Engineer: The target is a bacterial phosphotyrosine protein phosphatase I domain-containing protein: MTNLLFICSRNQWRSPTAEMIWRRRPGFAARSAGTSPNARKPVSPADIRWADVILVMERKHQQRLLAQFARLLEHKRLHVLDIPDDYHYMDPELVLILEAAVAPHLAQEP

The starting nanobody, numbered sequentially like the target, is: AVQLQASGGGFVQPGGSLRLSCAASGFTSRPIARGWFRQAPGKEREFVSAIDSSFGFTYYADSVKGRFTISRDNSKNTVYLQMNSLRAEDTATYYCAAVFKDSETGELHIYWGQGTQVTVSS

Backbone model:
């Protein structure tokens, strides 16, 4: 079981879509959260501790997480997907883009 | 130029099977993922299935899970969609797609093939 945490700013479109995709995949559990205190689900220390891999949509999300949770992130795998804020929830194109962006990071063994 | 050639559509009765193929050529780099979409008349385009290039992880829309199987043949740069137990609601134009990463910006881009018609009717 690999625990995936998907992060964007407001947790409305990109990260909930990624959560939906991966929570249905055998061998994975998925959560999503936002870096904004006004997000639908603001990210918590419990989310970070739970995650095996953290996938953020943009570099600014990585920077925000590091500023707030640096010690919790010291040994966490964190990847920036570079997916812009151009999509609504479950946009068919977003689904394909997320599958393409996330899978290579799950393949990395070394 | 990148070209995606979709084929295998046709007319079939409910319960029947079809296999769609999408061959790719003109790539200067390997696609990160391949996928299938469909659009029925009067409806928005919807996601059907995807497969990644690294491990072959697959994903299916709920409406086709258990009936459709996506697969690939890397030696032919081809992705397939095996469609079994077809229903009238599967009638649509099916499109294949490939995702590439821009080497300069890191952005992902989707390239679309021409559609192939699948009609399921008694």
């Amino acid at each position: 079981m690999t625990n995936l945490l998907f992060i964007c700013s407001r947790n409305q479109w990109r990260s909930p879509t990624a959560e939906m995709i991966w929570r249905r995949r055998p061998g994975f559990a998925a959560r999503s959260a936002g870096t904004s205190p006004n997000a639908r689900k603001p990210v918590s220390p419990a989310d970070i501790r739970w995650a095996d891999v953290i996938l953020v949509m943009e570099r600014k999300h990585q920077q925000r997480l590091l500023a707030q949770f640096a010690r919790l992130l010291e040994h966490k795998r964190l990847h920036v997907l570079d997916i812009p804020d151009d999509y609504h929830y479950m946009d068919p194109e977003l689904v394909l883009i997320l599958e393409a962006a996330v899978a290579p990071h799950l393949a990395q063994e070394p | 130029a990148v070209q995606l050639q979709a084929s295998g559509g046709g007319f079939v009765q409910p319960g029947g099977s079809l296999r769609l193929s999408c061959a790719a050529s003109g790539f200067t780099s390997r696609p990160i993922a391949r996928g299938w979409f469909r659009q029925a008349p009067g409806k928005e385009r919807e996601f059907v299935s995807a497969i990644d290039s690294s491990f072959g992880f697959t994903y299916y829309a709920d409406s086709v899970k258990g009936r459709f199987t996506i697969s690939r043949d890397n030696s032919k740069n081809t992705v397939y969609l095996q469609m079994n137990s077809l229903r009238a609601e599967d009638t649509a134009t099916y499109y294949c797609a490939a995702v590439f990463k821009d080497s300069e910006t890191g952005e992902l881009h989707i390239y679309w093939g021409q559609g192939t018609q699948v009609t399921v009717s008694s």

How does it sit?

Analyst: All structures and binding effects here come from computed models of the complex, not from measurements. The binder's framework residues F37 and F47, with CDR3, cover a largely nonpolar stretch from target P92 to A101, while binder R45 forms a salt bridge with target E93. CDR2 aromatics reach target I21, R25, A103 and A107.

Engineer: In CDR1, R34 only grazes target L96. What does R34T do?

Analyst: Predicted affinity rises, and this design becomes the parent. Threonine also just grazes target L96, so the contacts don't explain the gain.

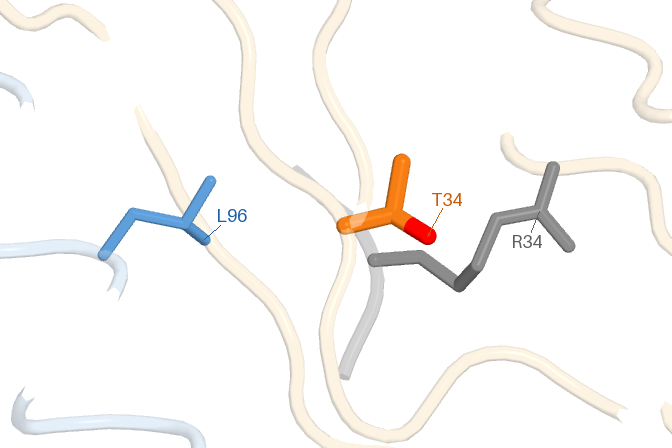
R34T beside target L96, with the old side chain gray, the new one orange and target residues blue. These views use one predicted model apiece and draw its polar contacts as dashes; the description keeps to bonds found in a majority of the models.

Engineer: Its neighbor G35 also brushes target L96. What about G35R?

Analyst: A large predicted loss, with no reliable binding pose. There is probably no room for a long, charged side chain here.

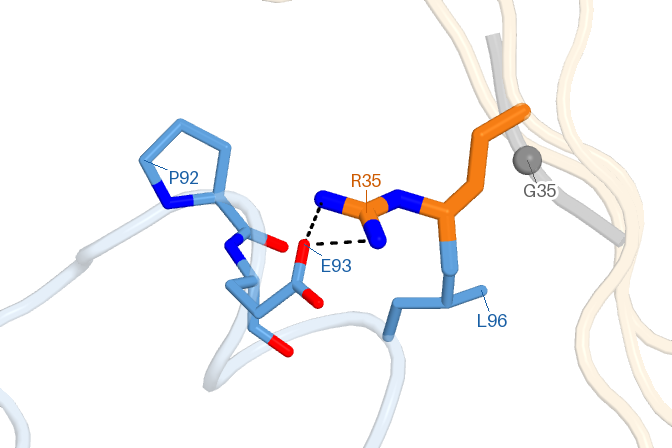
G35R with target P92, E93 and L96.

Engineer: F55 in CDR2 rests on target A107. How does F55N fare?

Analyst: It underperforms badly in silico, and the binder's placement becomes uncertain. A small polar amide likely cannot replace the ring's nonpolar surface.

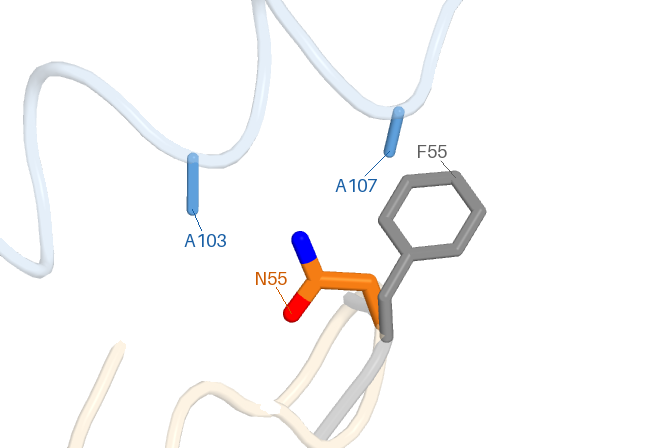
F55N with target A103 and A107.

Engineer: A33S adds a hydroxyl where CDR1 meets target A100. What happens?

Analyst: Predicted binding is reduced. Serine keeps that contact, so the cost may lie in partly burying a polar group against a methyl.

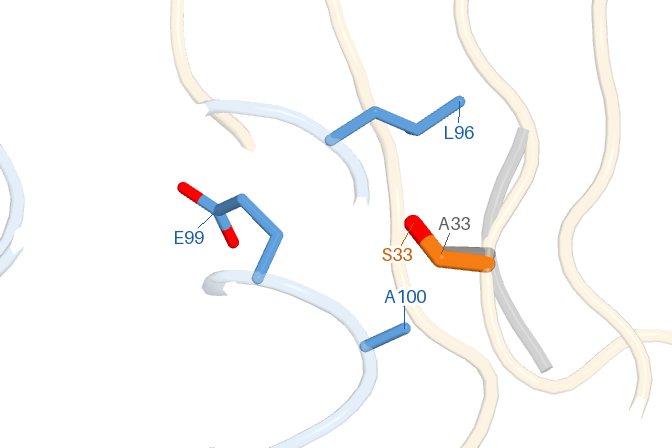
A33S with target L96, E99 and A100.

Engineer: In the parent, CDR3's V99 lies against target L96, I97 and A100. And V99D?

Analyst: Predicted affinity falls sharply, and no convincing complex emerges. Aspartate would presumably have to shed water in a hydrophobic patch that offers its charge no partner.

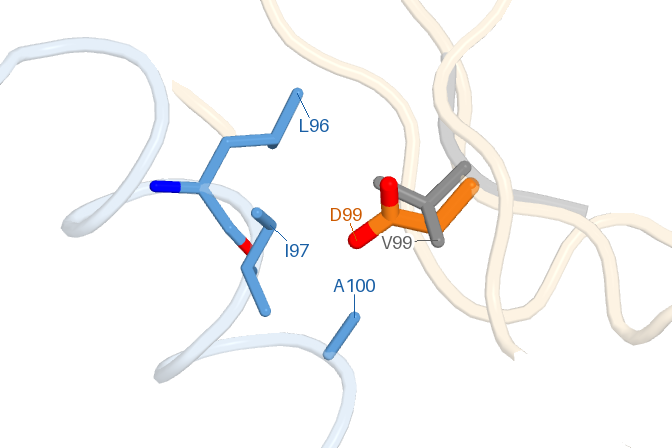
V99D with target L96, I97 and A100.

Engineer: S54 in CDR2 hardly reaches target P104. What comes of S54Y?

Analyst: Predicted binding is essentially unchanged, so the parent keeps serine. Tyrosine meets target P104 and A107, and binder F55 picks up target A103, but the added contact brings no clear benefit.

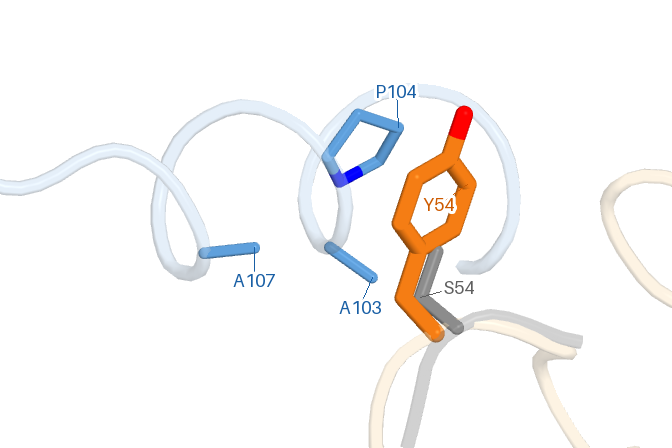
S54Y with target A103, P104 and A107.

Engineer: Y59 in CDR2 leans on target I21 and V95. How about Y59K?

Analyst: The predicted loss is large, leaving no dependable pose. A flexible, charged lysine seems a poor substitute for a ring spanning these aliphatic side chains.

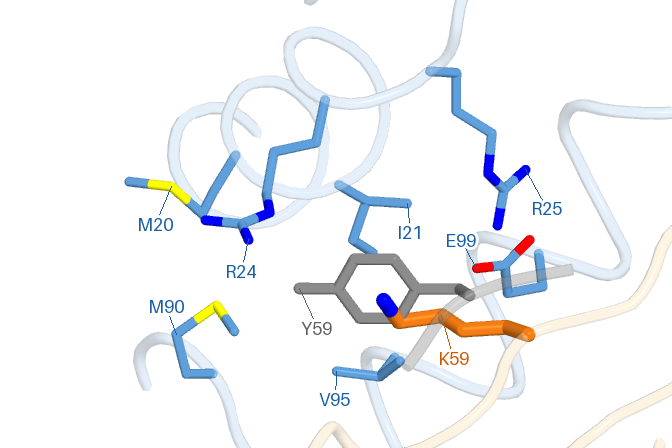
Y59K with nearby target residues, including I21, M90 and V95.

Engineer: The parent's F57, also in CDR2, nestles against target W22, R25 and F28. What does F57R do?

Analyst: Predicted binding is greatly reduced, and the pose is unresolved. Arginine likely sacrifices aromatic packing while bringing positive charge toward target R25.

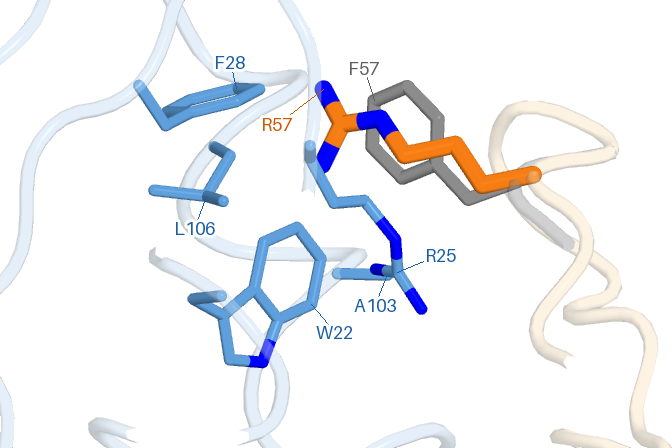
F57R laid onto the parent's pose, with target W22, R25, F28, A103 and L106.

Engineer: Back at binder S54, with its faint touch on target P104, what about S54V?

Analyst: It outperforms the parent in silico and is carried forward with R34T. Valine sits against target A103 and P104. Binder I32 gains target P104 and binder F55 gains target W22 and A103, although binder D62 loses its salt bridge to target R24. A compact nonpolar group may seat the loop better than serine or bulky tyrosine.

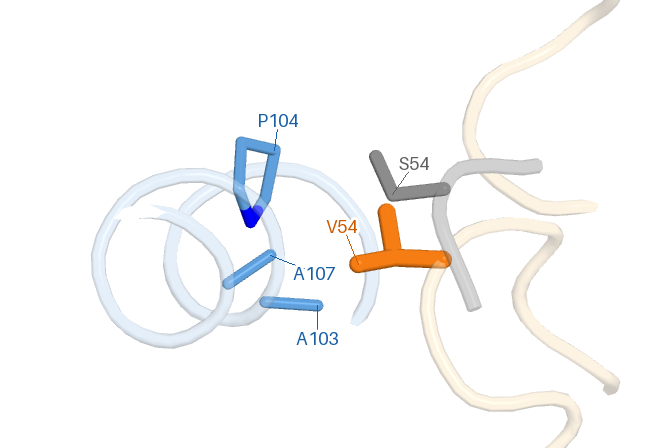
S54V with target A103, P104 and A107.

Engineer: E107 in CDR3 has no lasting target contact. Does the charge reversal E107R matter?

Analyst: Predicted affinity holds about level, and the parent stays. Arginine finds no steady partner either, suggesting this position faces solvent. Binder F55 loses target W22 without evident cost.

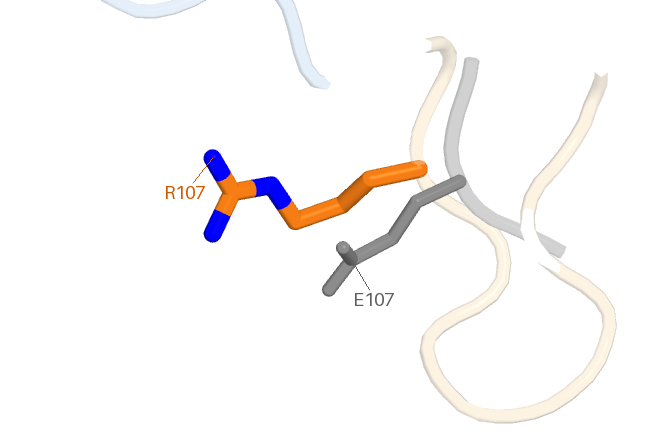
E107R, with no target residue close enough to be drawn.

Engineer: F57Q puts an amide where the binder's ring meets target W22, R25 and F28. What follows?

Analyst: A steep fall in predicted affinity. Glutamine merely skims target R25, while binder F55 loses target W22 and binder Y59 loses a contact the parent makes with target M90. The binder D62 bridge to target R24 returns, but apparently cannot make up for the missing ring.

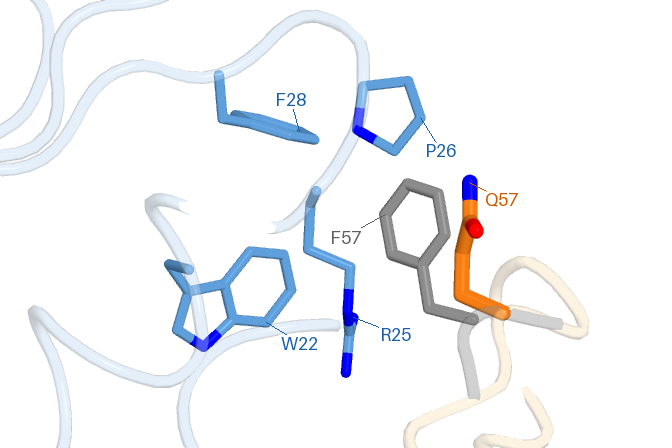
F57Q with target W22, R25, P26 and F28.

Engineer: Binder V54 covers target A103 and P104. How does V54M compare?

Analyst: It underperforms in silico. Methionine keeps only target P104, binder I32 loses that proline, and binder F55 loses target W22. The binder regains the D62 bridge and a backbone hydrogen bond from its T58 to target R25, yet the longer side chain seems to fit less snugly than valine.

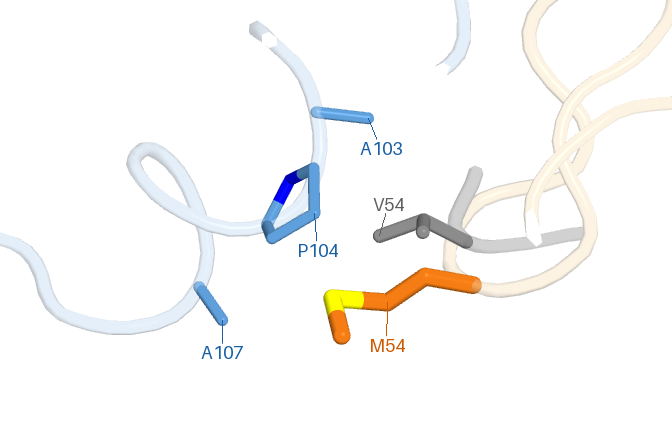
V54M with target A103, P104 and A107.

Engineer: In the parent, CDR2's T58 lightly touches target R25. And T58Y?

Analyst: Predicted affinity falls. Tyrosine touches target R25 just as lightly, and though the binder's D62 bridge returns, its F55 and Y59 lose target W22 and M90, respectively. The extra bulk may shift the neighboring rings.

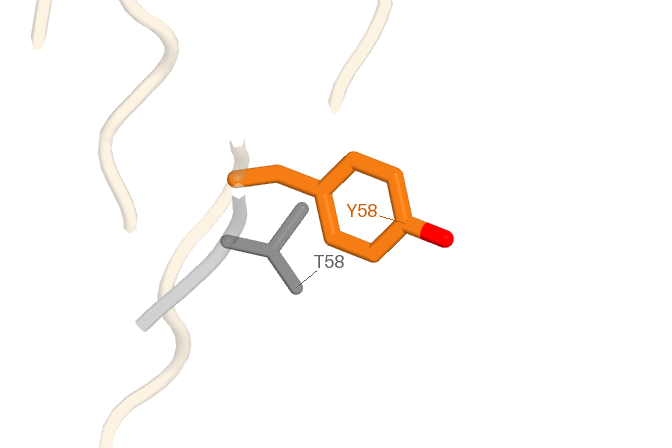
T58Y, with no target residue near enough to appear.

Engineer: G35S puts a small side chain where the binder's glycine brushes target L96. What is the result?

Analyst: Predicted binding is severely reduced, with no trustworthy pose. Since serine and arginine both fare so poorly, this position may need glycine's tiny size or its backbone freedom.

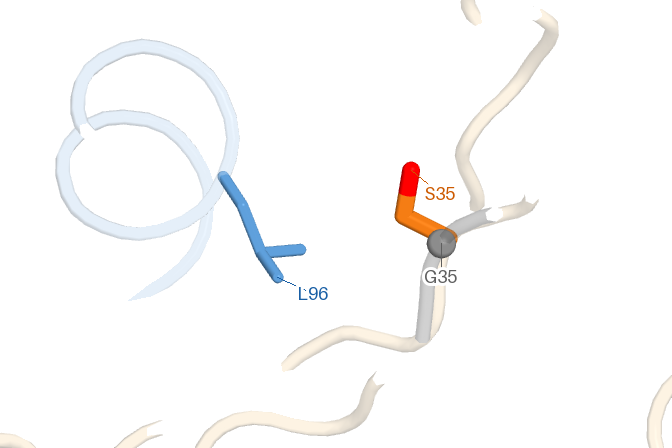
G35S with target L96.

Engineer: I32 in CDR1 contacts target A100 and P104. What does I32D do?

Analyst: It brings a predicted gain, and the swap joins the parent. Aspartate keeps only target A100, and binder F55 loses target A107, so the contacts don't account for it. Perhaps the position is exposed enough for a charge to stay hydrated.

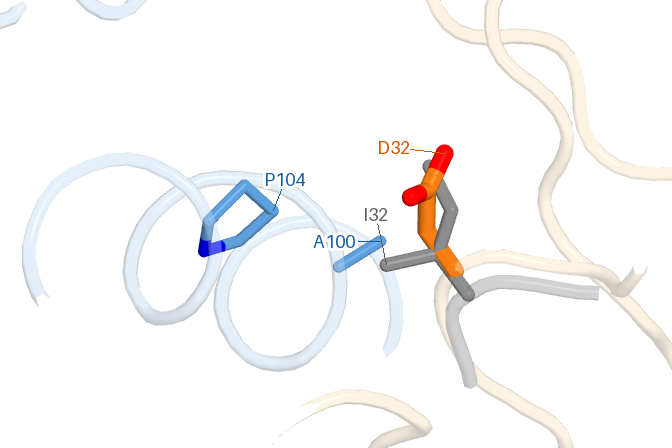
I32D with target A100 and P104.

Engineer: I110 in CDR3 lies on target E93 and I97. What about its isomer, with I110L?

Analyst: There is no appreciable predicted change, so isoleucine stays. Leucine retains target E93 but not I97, suggesting some latitude in shape.

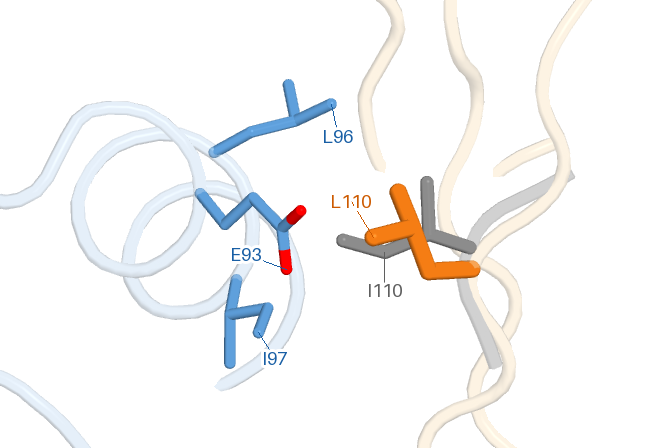
I110L with target E93, L96 and I97.

Engineer: F57Y adds a hydroxyl to the binder ring facing target W22, R25 and F28. How does it fare?

Analyst: A predicted loss, milder than with arginine or glutamine. Tyrosine keeps those contacts, while binder F55 trades target W22 for A107. The ring likely preserves the packing, with the hydroxyl fitting awkwardly.

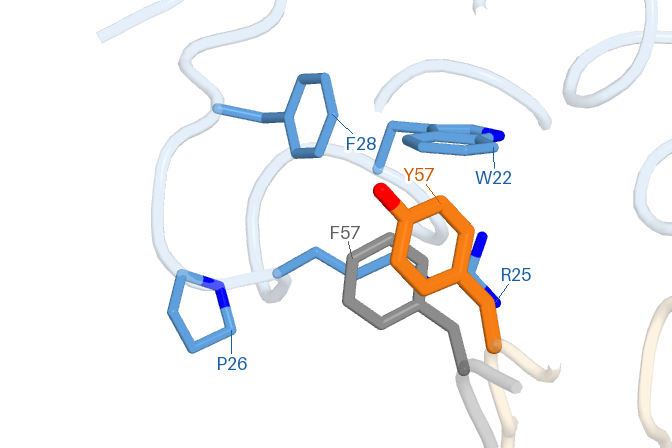
F57Y with target W22, R25, P26 and F28.

Engineer: Which design is best overall?

Analyst: R34T+S54V+I32D, which far outperforms the start in silico and has a confidently modelled interface: AVQLQASGGGFVQPGGSLRLSCAASGFTSRPDATGWFRQAPGKEREFVSAIDSVFGFTYYADSVKGRFTISRDNSKNTVYLQMNSLRAEDTATYYCAAVFKDSETGELHIYWGQGTQVTVSS

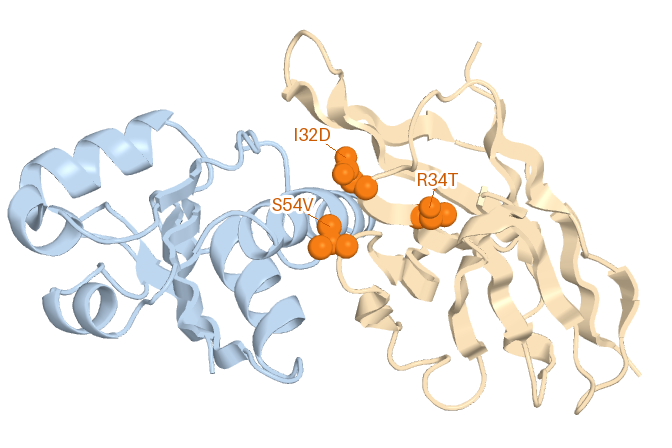
The final complex, with the target pale blue, the binder pale orange and the R34T+S54V+I32D side chains as orange spheres.

Engineer: So what does this target want from a binder?

Analyst: The predictions favor nonpolar cover for its helices. In CDR2, that means F57 against target W22, R25 and F28, F55 against target W22, A103 and L106, and Y59 against target I21, M90 and V95. Compact side chains suit the helix bearing target L96, A100 and A103, which the binder meets with V99, A33 and V54. Binder F37, F47 and the R45 salt bridge persist, though no swap tests them.

Elsewhere on the binder, the models prefer glycine at 35, threonine over arginine at 34 and aspartate over isoleucine at 32, while tolerating E107R and I110L. They disfavor polar or charged replacements at 33, 55, 57, 59 and 99, and bulkier side chains than valine at 54 or threonine at 58.